# Editing a helical minibinder against a SUKH-4 immunity protein

Here is our target, a SUKH-4 immunity protein from Actinomycetes, or possibly one domain of it: MNDEQIARDLADRAEIPYPGEWQRPPFRELRLGDRVFALVASDPGLSDIGVDRADGGVWLLPAEGESAQLNTSAAAFTACSKMYAAAAAEAERLAAADVGDDEDEDRGDAFTEYVLERLAAVDPVAVEDENGLWSVAAEELGYSLPL

And here is the 72-residue minibinder we started from: SEEKEELIEEMLEELAEILEEYEEGESHSEVMEKLRDLFDKYARRVKDVRLIFAIRRLAFDHLKELKKRRKR

Let's look at the site. It was rich in acidic residues, including the target's D102, E105, D106, D109, E139 and E140. Beside these lay Y143, near the end of the target's chain, and farther along were the nonpolar L46, L60 and L133. The binder laid its third helix across this surface, with additional contacts from its second helix and the loop between them.

Every structure and outcome here is a computed view of the interface, and none was measured in a lab. Each trial edited the best design so far, which I'll call the baseline, and was compared with it.

## Trial 1: R36S/R50K/K64R

Versus the baseline, R36S/R50K/K64R was predicted to bind worse. On the binder's third helix, K64 had fitted against the target's G108, G142 and Y143, hydrogen-bonded to T112, and formed salt bridges with D109 and E139. Arginine kept the bridges but lost the hydrogen bond and the glycine contacts, perhaps because its broad tip fitted less neatly. K50 traded the target's D129 and A68 for a salt bridge with E66, and S36 gave up a marginal contact with E140. Any of them could have contributed.

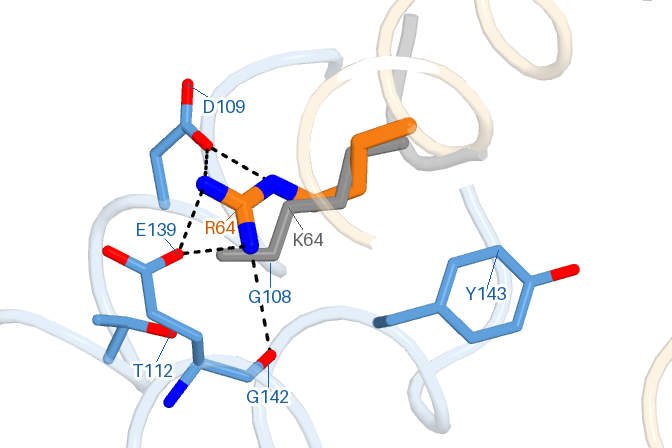
K64R, with the old side chain in gray, the new one in orange, and target residues including D109, T112 and E139 in blue. These views use one predicted model apiece and draw its polar contacts as dashes; a bond that most other predictions lack is treated as absent in the text.

## Trial 2: R50N/D61K/R72Q

Predicted binding after R50N/D61K/R72Q was stronger. The binder's D61, on the third helix, had sat close to the target's E139, negative beside negative. Lysine removed that repulsion and lay against E139, an appealing explanation, though it was never tested alone. N50 exchanged arginine's contacts with the target's A68 and D129 for a hydrogen bond to the E66 backbone. At the binder's tail, Q72 lost only a glancing contact with the target's E105. All three edits were carried forward.

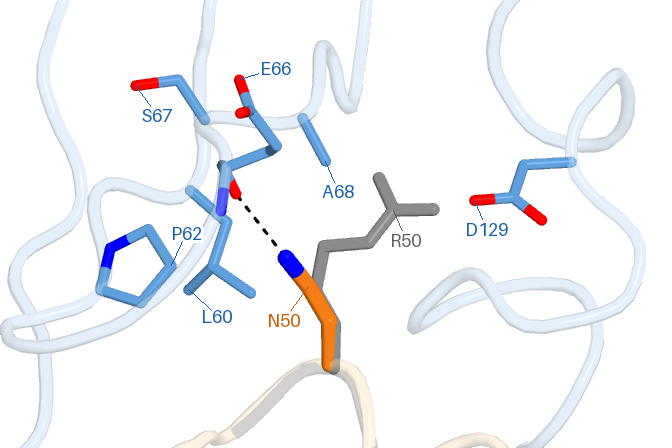
R50N beside the target's E66, A68 and D129.

## Trial 3: Y22F/D48E

For the Y22F/D48E variant, the interface was predicted to bind better. In the loop before the binder's third helix, D48 had only grazed the target's E64 and G65. Glutamate, one carbon longer, settled against both, so reach may have helped despite the like charges. Position 22, on the first helix, skimmed the target's Y143 with or without its hydroxyl. The binder's R44 also lost its hold on the target's D43, P44 and L46. Both edits joined the baseline.

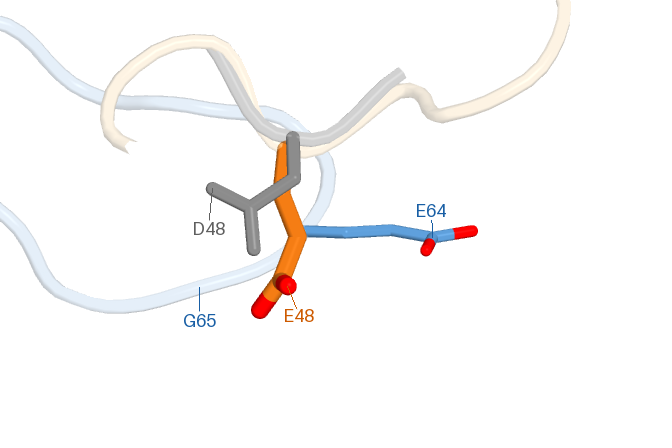
D48E next to the target's E64 and G65.

## Trial 4: F53L/R56K/H62A

Compared with the baseline, F53L/R56K/H62A was predicted to bind about equally well. All three sat on the third helix. L53 kept phenylalanine's contacts with the target's L133 and V136 but no longer reached L60. K56 rested on the target's V136, giving up arginine's salt bridge with E140, and position 62 had no lasting contact either way. A tie can mean harmless edits or effects that cancel. The baseline stayed.

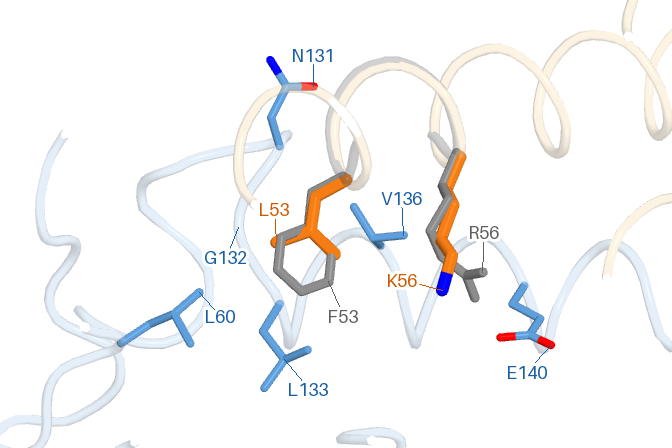
F53L and R56K among the target's L60, L133, V136 and E140.

## Trial 5: E48V/L63M

After E48V/L63M, binding was expected to be much weaker. The short, branched valine in the binder's loop hardly reached the target's E64 and G65, again suggesting that length mattered there. On the third helix, methionine lay against the target's Y143 as leucine had, so the contacts revealed little about its share of the loss.

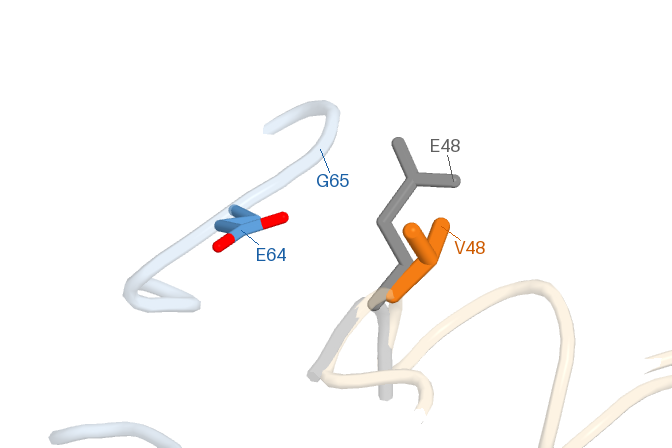
E48V by the target's E64 and G65.

## Trial 6: K64R/K68E

With K64R/K68E, the modelled interface bound far worse. Late in the third helix, the binder's K68 had formed salt bridges with the target's D106 and D109. Glutamate made no lasting contact, as you might expect of an acid facing acids. R64 kept its bridges and, this time, the hydrogen bond to the target's T112, but again lost the fit against G108 and G142. The charge reversal was my main suspect, though the edits came together.

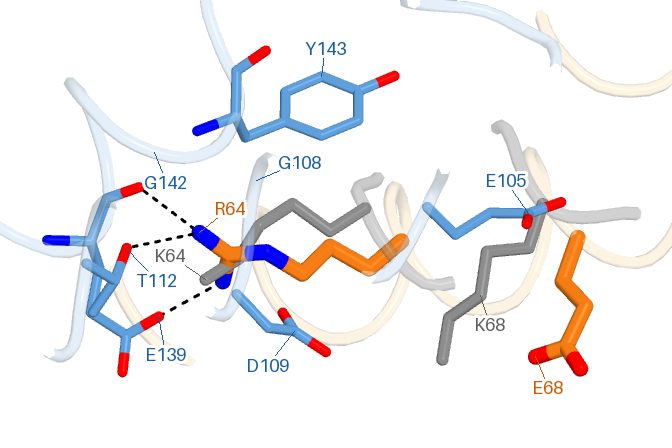
K64R and K68E facing the target's E105, D109, T112 and E139.

## Trial 7: K4N/A43Y/N50I

Against the baseline, K4N/A43Y/N50I was predicted to bind far worse. I50 replaced a hydrogen bond to the target's E66 backbone with packing against L60, P62, S67 and A68. On the first helix, N4 turned a salt bridge with the target's E64 into a hydrogen bond. On the second, the bulky Y43 reached the target's P19, where alanine had just brushed L46. But the whole binder shifted, and its H28 left the target's Y143. The new packing may have come at the expense of the overall fit.

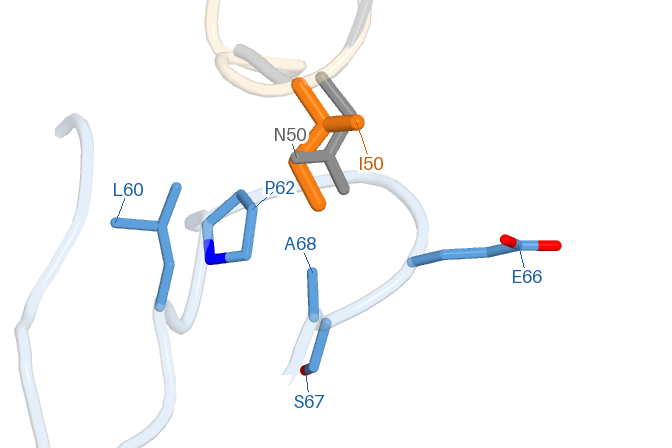
N50I near the target's L60, P62, E66 and A68.

## Trial 8: H28L

Computed binding after H28L was much weaker. Here we had a single edit. Histidine, on the binder's second helix, had both leaned on the target's Y143 and hydrogen-bonded to it. Leucine, which has no polar group on its side chain, touched S144 instead. The binder's K64 also lost its salt bridge with the target's E139, so the histidine probably helped seat more than its own corner.

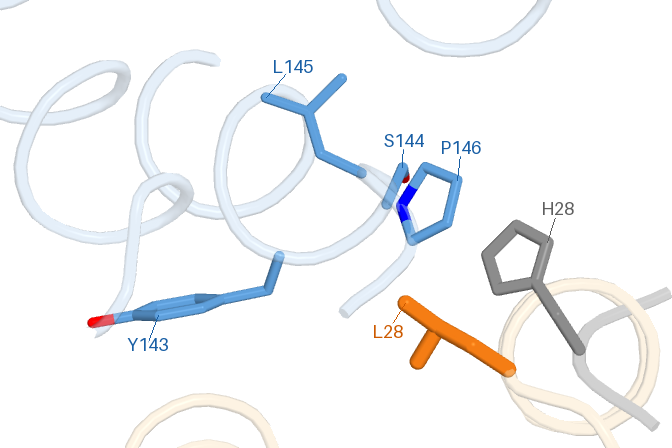
H28L beside the target's Y143 and S144.

## Trial 9: M32K/F53V/F60W

The M32K/F53V/F60W interface was predicted to bind far worse. On the second helix, K32 swapped methionine's packing against the target's Y143 for a hydrogen bond to its backbone. V53 was apparently too short to keep hold of the target's L60, L133 and V136. The binder's F60, midway along the third helix, had covered the target's E139, E140 and Y143; tryptophan hydrogen-bonded to E140 but left E139 and reached S144. The binder shifted as well, so I couldn't single out a cause.

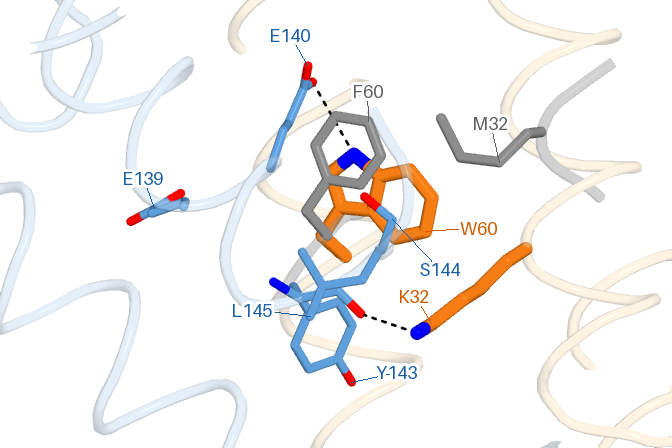
F60W and M32K around the target's E139, E140, Y143 and S144.

## Trial 10: F60I

Versus the baseline, F60I was expected to bind worse. Isoleucine touched the same target residues, E139, E140 and Y143, but the binder's R57 and K61 slipped off E139. My inference is that a flat phenyl ring filled this spot and supported its neighbors better than a branched chain did.

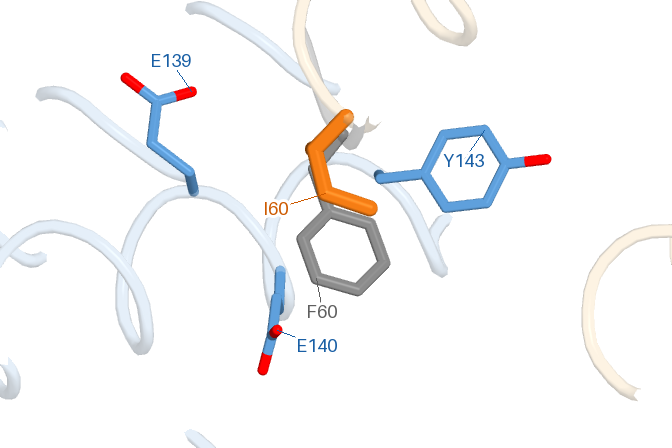
F60I against the target's E139, E140 and Y143.

## Trial 11: F60H/K71R

Predicted binding after F60H/K71R fell sharply. H60 kept a ring against the target's Y143 and hydrogen-bonded to E140, but lost E139. Just as with tryptophan, that new bond came in a weaker design. At the end of the third helix, K71 had touched the target's L147 and hydrogen-bonded to the E103 backbone, whereas arginine lay against E105 instead. Either edit might have been costly.

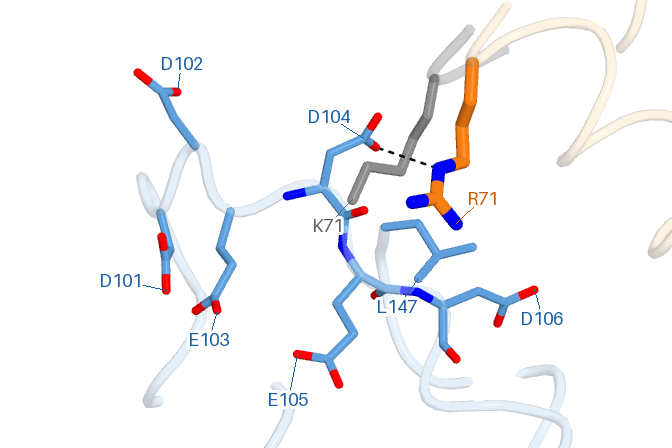
K71R near the target's E103, E105 and L147.

## Trial 12: F22Y/V31L/E48R

For F22Y/V31L/E48R, the computed interface bound much worse. You might expect arginine in the binder's loop to pair with the target's E64, but it touched that residue without a salt bridge and lost G65. So length alone seemed insufficient at position 48. The binder's positions 22 and 31 stayed at the fringe of the target's Y143, while its H28 lost the hydrogen bond there, possibly through changed packing between the helices.

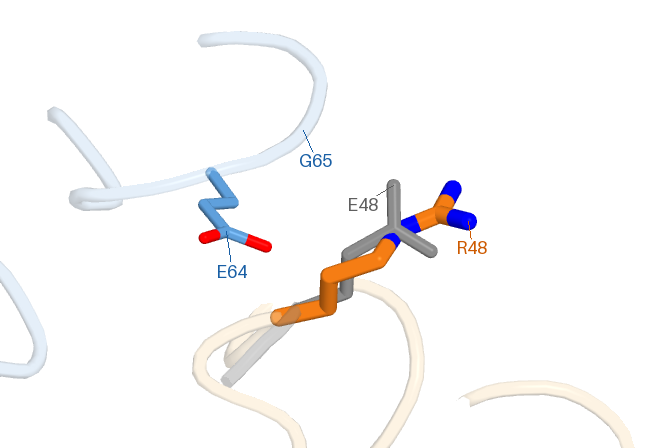
E48R alongside the target's E64 and G65.

## Trial 13: R56Y/L63W/K67V

Relative to the baseline, R56Y/L63W/K67V was predicted to bind far worse. The binder's K67, on the third helix, had lain along the target's Y143 and hydrogen-bonded to the backbone of Y143 and L145. Valine cannot make those bonds and touched only L147. Y56 replaced the salt bridge to the target's E140 with a hydrogen bond and packing, while W63 stayed on Y143. Extra nonpolar surface apparently did not compensate for the lost polar contacts.

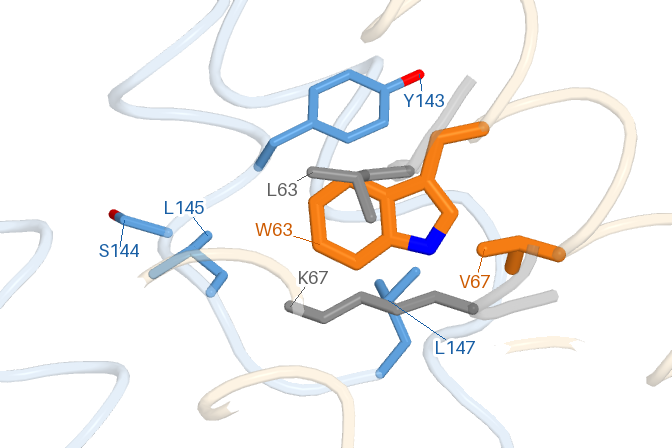
K67V and L63W by the target's Y143, L145 and L147.

## Trial 14: F60M/L63F

After F60M/L63F, modelled binding was much weaker. M60 kept the target's E140 and Y143 but lost E139, and F63 made no lasting contact where leucine had met Y143. The binder's H28 also stopped packing on that tyrosine. Moving the aromatic ring one helical turn along seemed to loosen the whole cluster.

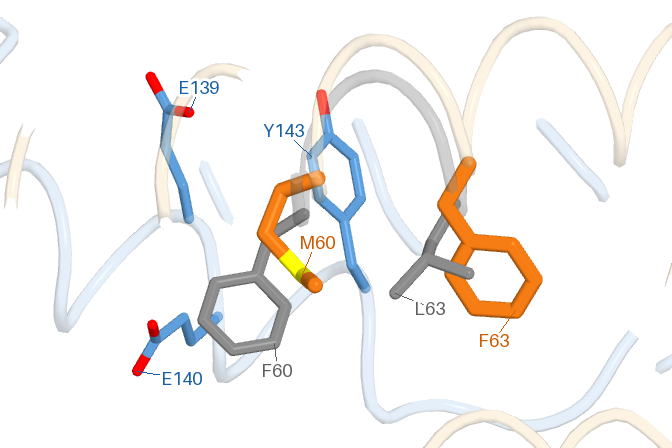
F60M and L63F near the target's E139, E140 and Y143.

## Trial 15: K61T/K71R

The K61T/K71R variant was predicted to bind far worse. T61, short and neutral, lost lysine's contact with the target's E139. R71 looked well placed this time, forming a salt bridge with the target's D102 and both touching and hydrogen-bonding to L147. That pointed toward position 61, although arginine at 71 had now appeared twice in much weaker designs.

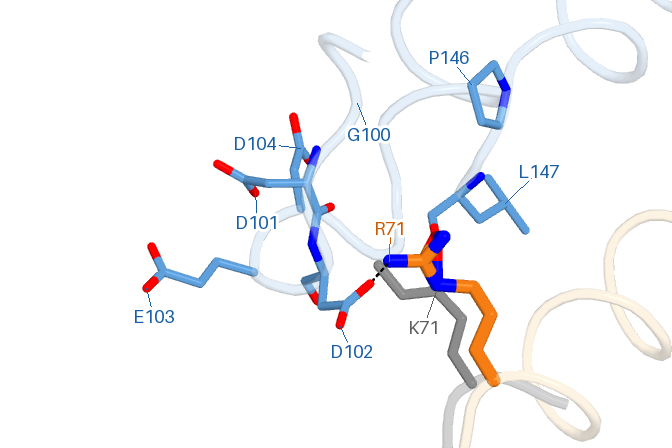
K71R between the target's D102 and L147.

## Trial 16: R56K/K67P

Versus the baseline, R56K/K67P was computed to bind worse. Proline lost all of K67's contacts with the target's Y143 and L145, and may also have disturbed the end of the helix, since it lacks a backbone hydrogen to donate. The binder's K71 came off the target's L147 too. K56 again rested on the target's V136 without bridging to E140.

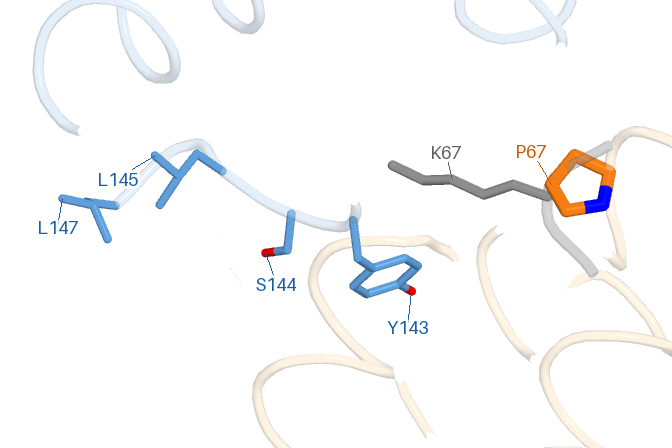
K67P next to the target's Y143, L145 and L147.

## Trial 17: K68N

Binding after K68N was predicted to be much weaker. Asparagine lost the salt bridges to the target's D106 and D109 and only skirted E105. Unlike trial 6, this edit stood alone and added no negative charge. Simply removing the lysine was enough, which suggests this acidic patch called for a long, positive side chain.

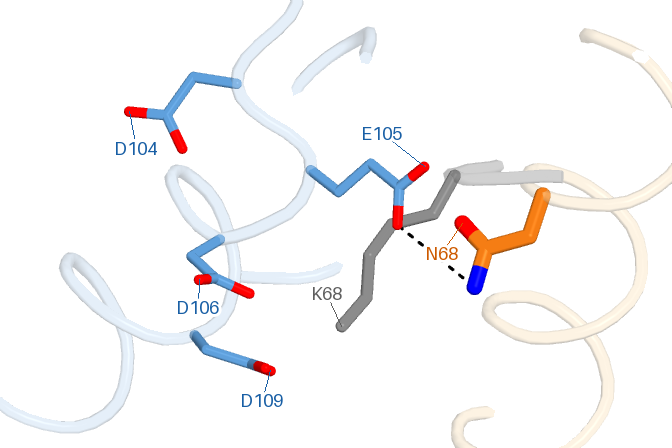
K68N facing the target's E105, D106 and D109.

## Trial 18: F53L

For the F53L variant, the interface was predicted to bind better. As in trial 4, leucine kept the target's L133 and V136 and let go of L60. The binder's R44 regained the target's D43, P44 and L46, but it had done so in weaker designs too, so the contacts don't fully explain the gain. Leucine may simply have fitted more comfortably, with R56K/H62A offsetting that benefit earlier. F53L was carried forward.

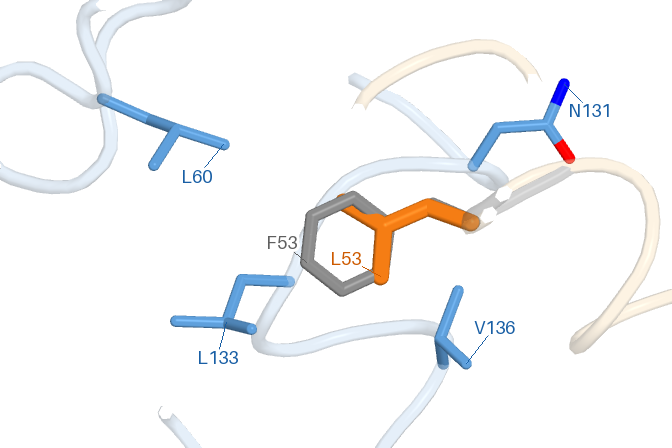
F53L among the target's L60, L133 and V136.

## Trial 19: K47G/V49I

Against the new baseline, K47G/V49I was predicted to bind far worse, and the binder could not be placed with confidence. Its K47, in the loop, had lain against the target's L46 and E64, and V49, starting the third helix, had also touched L46. Glycine may have loosened the loop, or isoleucine crowded the junction, but without a reliable structure these remain guesses.

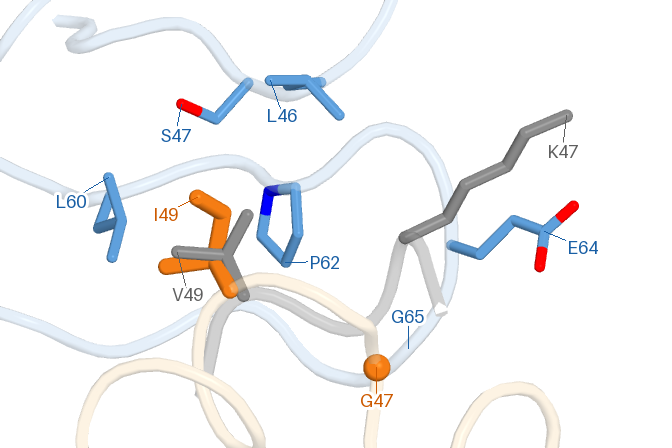
V49I and K47G near the target's L46, P62 and E64.

## The final design

The best design came from trial 18 and carried Y22F/D48E/R50N/F53L/D61K/R72Q. It was predicted to bind far better than the starting design, with a confidently modelled interface.

Here is its sequence: SEEKEELIEEMLEELAEILEEFEEGESHSEVMEKLRDLFDKYARRVKEVNLILAIRRLAFKHLKELKKRRKQ

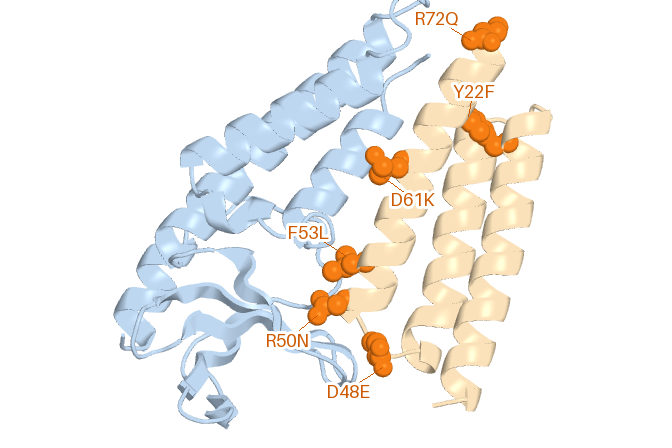
The final complex, with the target in pale blue, the binder in pale orange, and side chains that differ from the start as orange spheres.

## What this target wants

So what did the predictions favor? First, they favored a close fit around the target's Y143, supplied by the binder's H28, M32, F60, L63 and K67. Single edits supported a hydrogen-bonding histidine at 28 and phenylalanine at 60; the evidence for the others came from combined edits.

Second, they favored long, positive side chains along the third helix. The clearest case was K68, facing the target's D106 and D109. The binder's K64 bridged the target's D109 and E139, K61 lay against E139, and R56 and R57 paired with E140 and E130. Lysine and arginine did not appear interchangeable, since every design with arginine at 64 or 71 fared worse, though always alongside other edits.

Third, they favored leucine at binder position 53, against the target's L133 and V136. More tentatively, they favored glutamate at 48 and asparagine at 50, beside the target's E64 to E66 loop, with K47 and V49 left in place.

The predictions argued against acidic or short neutral residues facing the target's acidic patches, against losing the backbone hydrogen bonds made by the binder's K67, and against swapping side chains around the target's Y143, even for ones that offered a new hydrogen bond.